# A nanobody against a C-type lysozyme inhibitor domain

The target was a C-type lysozyme inhibitor domain-containing protein from Synechococcales.

Target sequence: MGSSLWRPVLGLLLLQNAVLAVEGEPNPVQPRTMQCRFEGGTWRSSRVADYGSAIELEHPDGSTMTYHFAVDTAPPLGGEAVDNQGSRWLIAKQPAPYQLSFRMASSGRTIDCRS

Starting nanobody, numbered sequentially along its chain: QVQLQESGGGLVQAGGSLRLSCAASRSISNAIFLNWYRQPPGMQRELVATIRRRGSTNYADSVKGRFTISRDRARNTVYLQMNSLKPEDTGVYYCNALLYDSSLGRYVTYWGQGTQVTVSS

Backbone model:
Amino acid sequence: MGSSLWRPVLGLLLLQNAVLAVEGEPNPVQPRTMQCRFEGGTWRSSRVADYGSAIELEHPDGSTMTYHFAVDTAPPLGGEAVDNQGSRWLIAKQPAPYQLSFRMASSGRTIDCRS
Amino acid sequence: QVQLQESGGGLVQAGGSLRLSCAASRSISNAIFLNWYRQPPGMQRELVATIRRRGSTNYADSVKGRFTISRDRARNTVYLQMNSLKPEDTGVYYCNALLYDSSLGRYVTYWGQGTQVTVSS
């Protein structure tokens, strides 16, 4: 668990102050565009945001699915997750090059994403 | 960091209603997701409902039409309205929130301690 206390950073240089002036604000996860395929279909562009303990994935119809890992910290290689409709998934992360593999526990449905 | 505390659980007859609350120790307005999970006796914890930062919601099929997740941003509280309760809804209900933790420099999931819901037939 993290601390609720934010320390004000007293910068001595303008560049340090400019960088540190955003400390304490949430830094947005930078979403990336990946090529994903759903159920072994054609590869399509999808936006992916990896928040660490959750992944947000844009589907081809423009809707967004979220996958919440069971742990409260970011699993570096993935793990079991639950999507926002209650389905259980096993998600594998490959860090270099960044790739994702999703497998639904109940049906075996798959999603693959590559850089 | 954020502390979450659930309340509102208890014993209720089938067909009844309960409203669960999850109060946060500080602002959760920036949470990417606010969720309710439940753990039935002897089973794995399962996702029940989600509300996203912009207000969209999703529900497990087993609770659709009966449960409603909502939030009060001013009170830093997320709610689960549970109607038409069934014995299979029995379990410990947990809220959680996915938030950026600036002291850790990453997103973290914060969990509450849980509140017991028991639905008698």

All structures and outcomes described here were computed predictions, not experimental measurements.

## The binder's CDR loops

The first round made L34→M in the binder's CDR1. In simulations of the complex, this variant was predicted to bind about as favorably as the starting design. Neither could be placed reliably on the target, so no contacts could be compared, and L34 stayed.

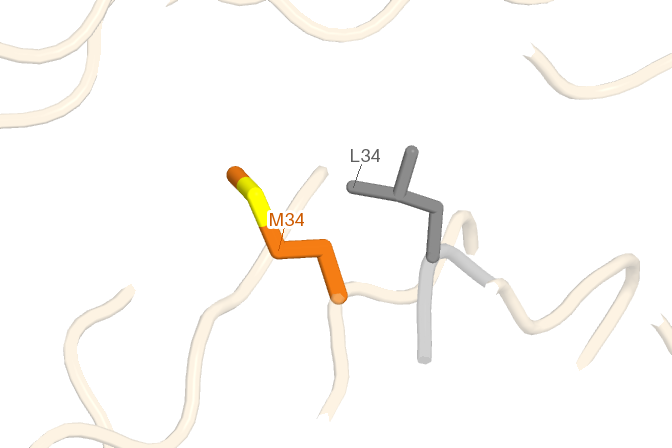
Close-up of L34→M, with the old side chain gray and the new one orange; target residues, blue in other close-ups, are too distant to be drawn. The close-ups each come from a single predicted structure, whose polar contacts are dashed; only those that persist from model to model count as bonds in the text.

For the CDR3 variant R106→L/Y107→I, binding was expected to be weaker than the starting design's. The pair removed a positive charge and an aromatic ring, but with no dependable binding mode before or after, contacts could not explain the decline. Both mutations were dropped.

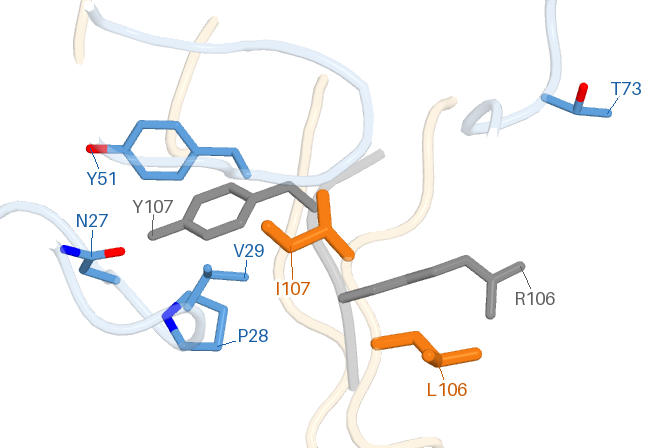
R106→L/Y107→I, with target residues N27, P28, V29, Y51 and T73.

Y59→T/D101→T, in CDR2 and CDR3, appeared to have little effect on predicted binding. The nanobody still lacked a settled position, so the round said little about either site, and the starting design stood.

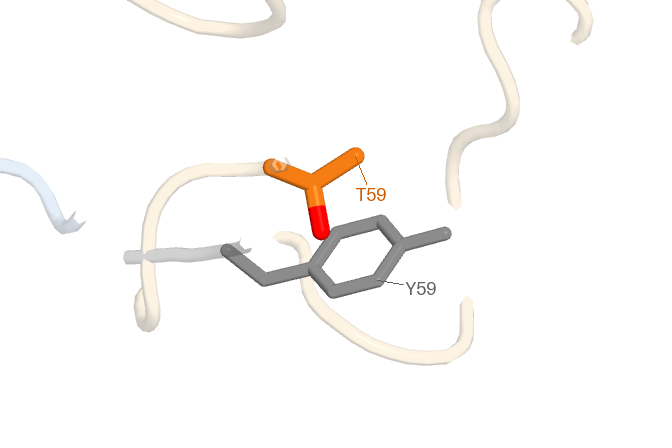
Y59→T, with no target residue near enough to be drawn.

## The end of the binder's CDR3

The next round made T109→R in CDR3. This variant was predicted to bind far more favorably than the starting design, and a well-defined complex emerged. Binder R109 hydrogen-bonded to the backbone and side chain of target S53 and to target H68. Arginine carries hydrogen-bond donors at the end of a long, flexible chain, and probably reached groups that threonine could not. The mutation was carried forward.

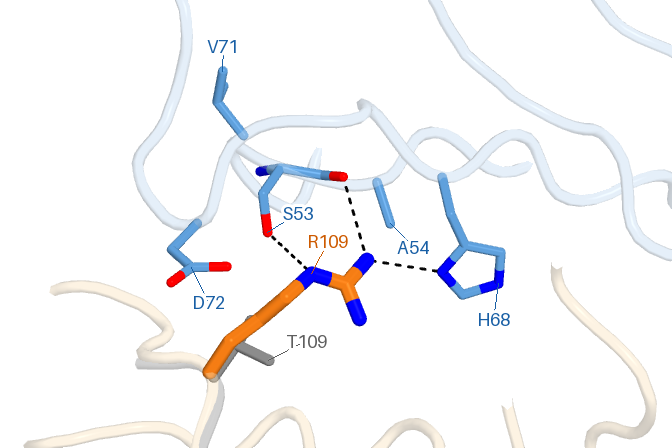
T109→R, with the old binder laid onto the new pose, beside target S53, A54, H68, V71 and D72.

For T50→Y/R109→Y, expected binding was far weaker than that of the best design so far. Binder T50, in CDR2, had only grazed target H68, while R109 had supplied hydrogen bonds; with tyrosine at both sites, no reliable complex formed. Loss of the arginine was a plausible cause, although crowding at position 50 could also have contributed.

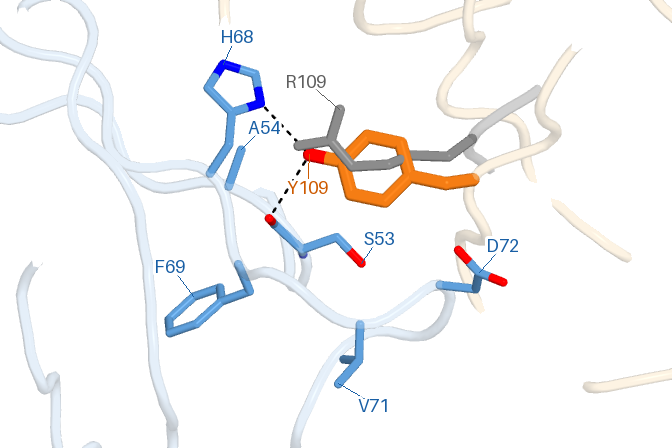
R109→Y, with target residues including S53, H68 and D72.

R109→E, made alone, appeared to impair predicted binding severely, and the defined binding mode disappeared. Glutamate is shorter than arginine and, when charged, cannot donate hydrogen bonds to target S53 or H68. It may also have been repelled by nearby target D72. The binder kept R109.

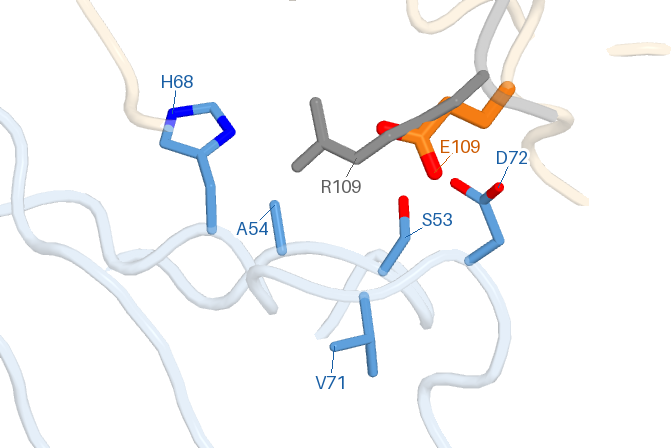
R109→E, with target S53, A54, H68, V71 and D72.

## Target Y51, H68 and their surroundings

In simulations, the N35→L/N58→S variant was predicted to bind more favorably than the best design so far. In CDR1, binder N35 had scarcely reached target H68, whereas L35 packed against it. In CDR2, binder S58 preserved the hydrogen bonding and packing that N58 had made with target N84. A nonpolar side chain against the histidine ring offered a reasonable explanation, but neither mutation was tested alone. Both were carried forward.

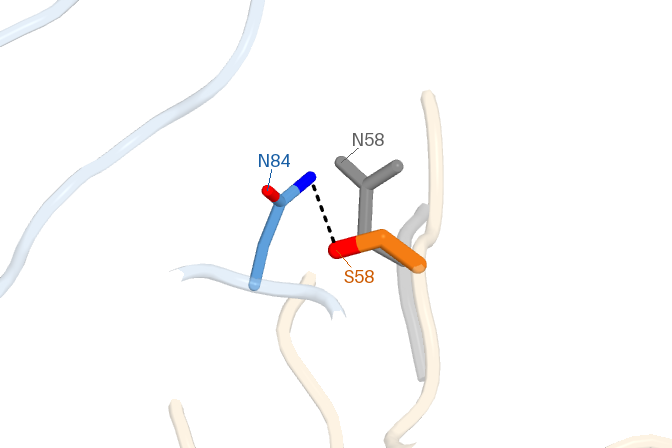
N58→S, with target N84.

For I32→V in CDR1, binding was expected to be on par with the best design so far. Valine rested against target Y51 as isoleucine had, suggesting that the contact did not depend on isoleucine's extra carbon. The binder retained I32.

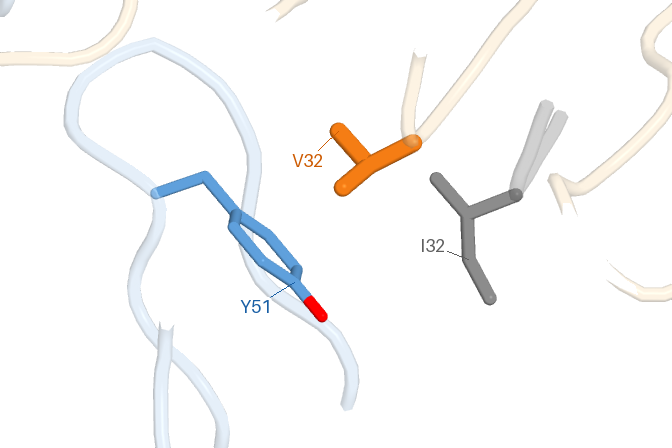
I32→V, with target Y51.

L35→N/R109→V appeared to weaken modelled binding greatly. In the best design so far, binder L35 lay against target H68, and R109 touched target D72 besides hydrogen-bonding to S53 and H68. The variant had no dependable placement. Because N35 had earlier been compatible with a defined complex, the likelier cause was valine, which is short and has no side-chain donor.

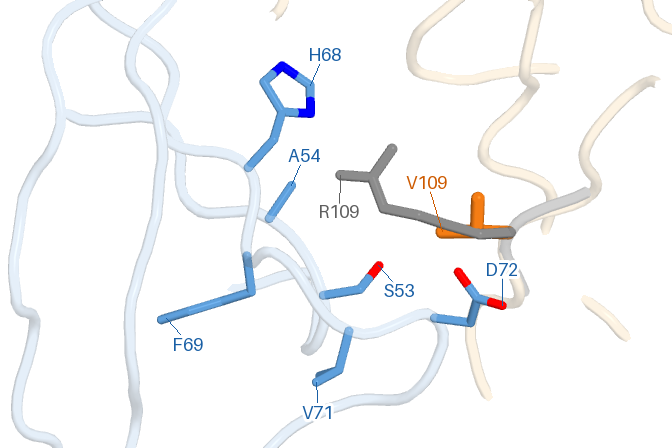
R109→V, with target residues including S53, H68 and D72.

Simulated with the target, L35→E/Y100→S was predicted to bind far less favorably than the best design so far, and its orientation became uncertain. A charge replaced the leucine packed against target H68, while CDR3 lost an aromatic ring that had brushed target P26. Burying a carboxylate can be costly, and the tyrosine may have supported its loop, but the round could not separate these effects.

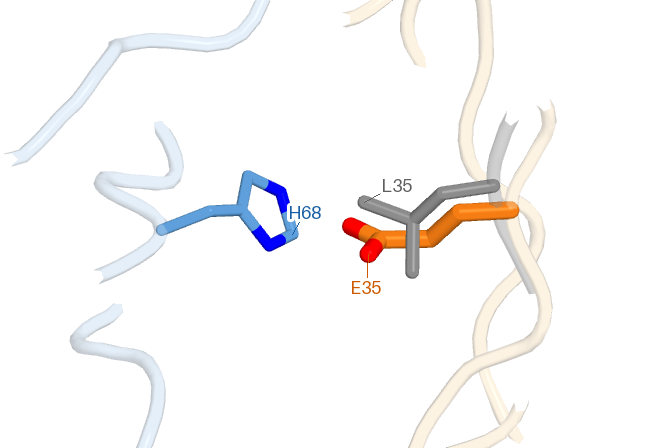
L35→E, with target H68.

For F33→I in CDR1, binding was expected to be far weaker than that of the best design so far. Binder F33 had nestled among target Y51, A54, E56, T66 and H68, and with isoleucine no reliable complex remained. Since both side chains are hydrophobic, the site probably depended on the breadth and flat shape of the ring.

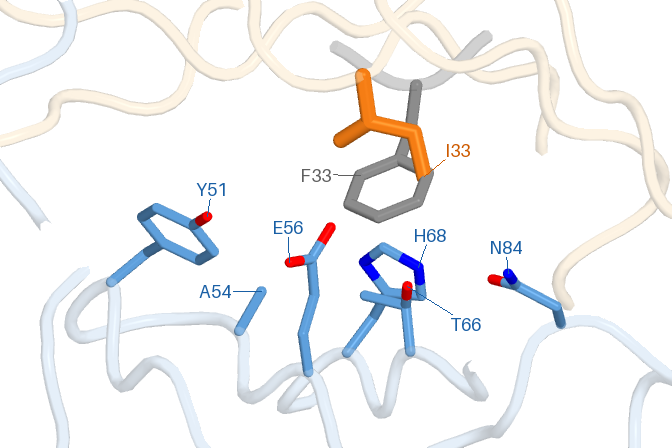
F33→I, with target Y51, A54, E56, T66, H68 and N84.

L35→N/R109→T, which restored the starting residues at both sites, appeared to impair predicted binding sharply. The leucine's packing on target H68 and the arginine's contacts with target S53, H68 and D72 were removed, and the binding mode was again undefined. Binder S58, the only remaining change from the start, evidently could not sustain it alone. L35 and R109 stayed.

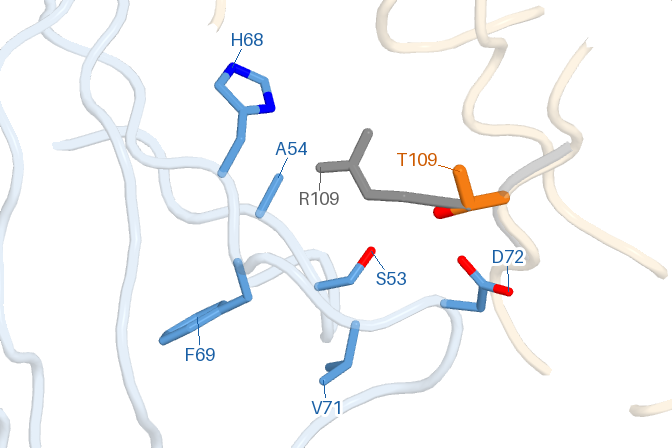
R109→T, with the variant laid onto the earlier design's pose, beside target residues including S53, H68 and D72.

## The edge at target N84 and Q85

In simulations, the CDR2 variant Y59→L was predicted to bind more favorably than the best design so far. Both side chains only skimmed target N84 and Q85, so their own contacts did not explain the gain. Elsewhere, binder S58 gained a hydrogen bond to the backbone of target N84, while binder Q44 lost one to target R88. Removing the bulky ring may have let this segment settle differently. L59 was carried forward.

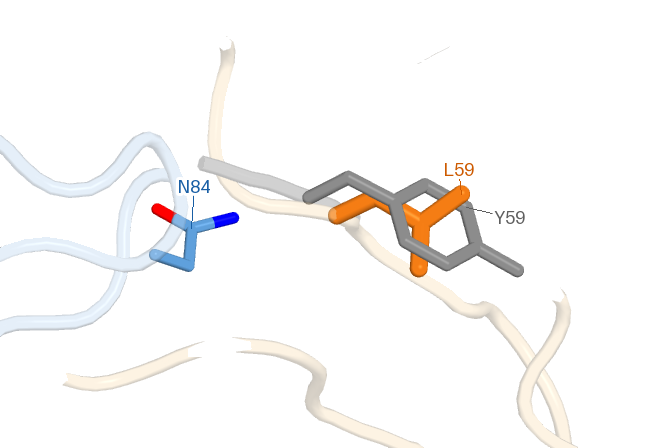
Y59→L, with target N84.

For L59→S, expected binding was on par with the best design so far. Serine made the same glancing contact with target N84 and Q85. That a small polar residue served equally well suggested that the previous gain owed more to losing tyrosine than to adding leucine. L59 remained.

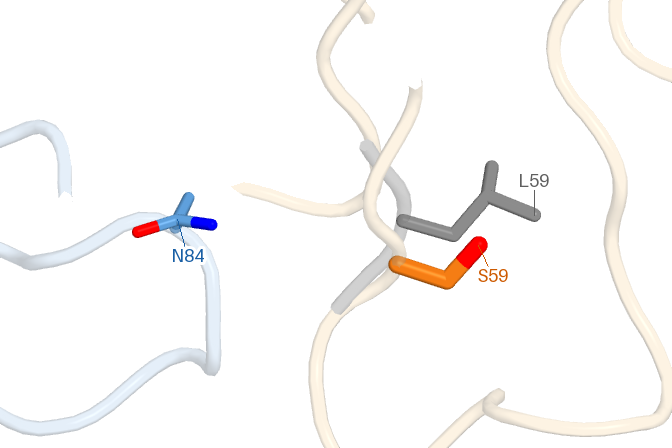
L59→S, with target N84.

## CDR1 and CDR2 against target Y51, E56 and N84

I32→L appeared to impair predicted binding. Leucine still lay against target Y51, but neighboring binder F33 lost its packing with target Y51 and A54, and binder R52 lost its packing with target T64. New packing between binder R109 and target S53 did not make up the difference. Isoleucine and the tolerated valine both branch at the β-carbon, unlike leucine, and that shape may have helped position F33. I32 was kept.

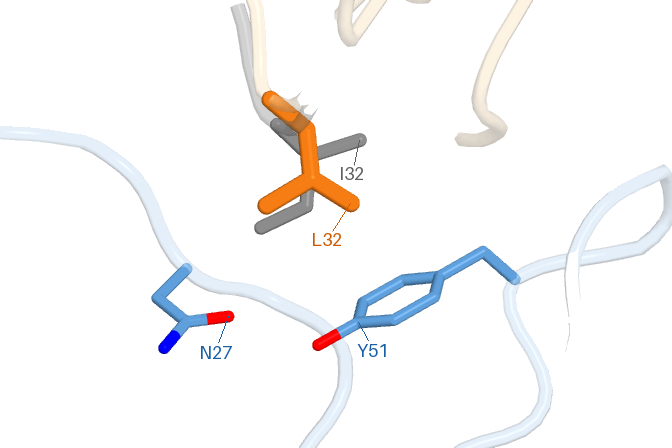
I32→L, with target N27 and Y51.

In simulations, N30→H/R52→K was predicted to bind about as favorably as the best design so far. Binder H30 packed against target E25, which N30 had only grazed. Binder K52 kept the salt bridge to target E56 but lost arginine's contact with target T64, and binder Q44 regained its hydrogen bond to target R88. These changes may have been minor or may have offset each other, and neither mutation was adopted.

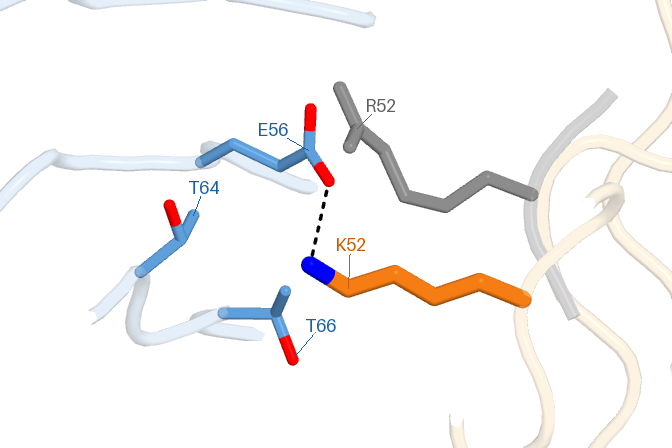
R52→K, with target E56, T64 and T66.

For R54→L/S58→G in CDR2, binding was expected to roughly match the best design so far. Neither residue at binder position 54 made lasting contact with the target. Glycine gave up serine's hydrogen bonds and close packing with target N84, but binder L59 gained a backbone-to-backbone hydrogen bond with that residue, and binder R52 gained packing with target T66. These contacts may have compensated. The pair was not carried forward.

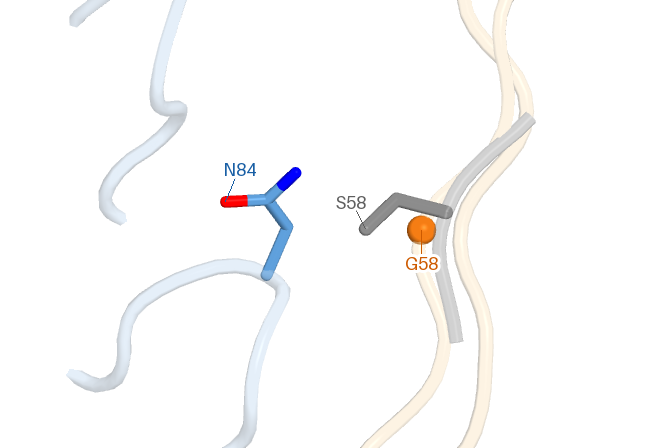
S58→G, with target N84.

## The interface as a whole

The best design overall carried N35→L/N58→S/Y59→L/T109→R. It was predicted to bind far better than the starting nanobody, with a confidently modelled interface.

Final sequence: QVQLQESGGGLVQAGGSLRLSCAASRSISNAIFLLWYRQPPGMQRELVATIRRRGSTSLADSVKGRFTISRDRARNTVYLQMNSLKPEDTGVYYCNALLYDSSLGRYVRYWGQGTQVTVSS

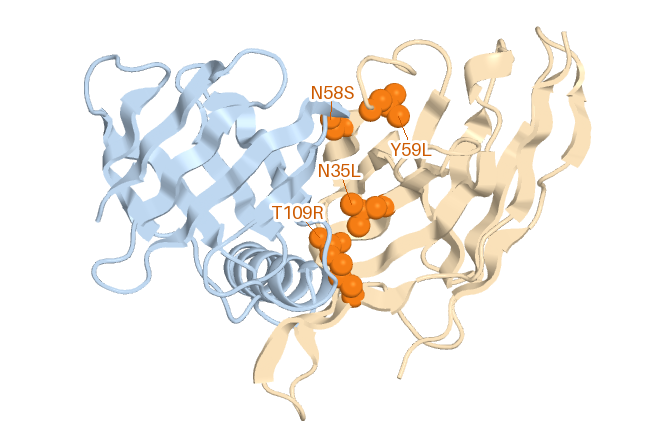
The final complex, with the target pale blue, the binder pale orange and the side chains that differ from the start as orange spheres.

Several unchanged binder residues contributed to this complex. In CDR3, Y107 hydrogen-bonded to target N27 and lay against P28, V29 and Y51, while binder Y100 also packed against target P28. In CDR2, R53 hydrogen-bonded to the backbone of target E23. From the framework, L47 met target H68 and V82, D61 paired backbones with target Q85, and W111 hydrogen-bonded to target D72. None was varied alone, so their side-chain requirements remained open.

The predictions most strongly favored a binder with arginine at 109, hydrogen-bonding to target S53 and H68, and phenylalanine at 33, spanning the patch around target Y51 and H68. They also favored a β-branched hydrophobic residue at 32 and, on evidence from paired mutations, leucine at 35. A positive residue at 52 maintained the salt bridge to target E56. Near target N84, a small residue was acceptable at binder position 58, and leucine or serine was preferred to tyrosine at 59. The changes to avoid were shorter, acidic or aromatic replacements for binder R109, isoleucine at 33, leucine at 32, and glutamate at 35 combined with serine at 100.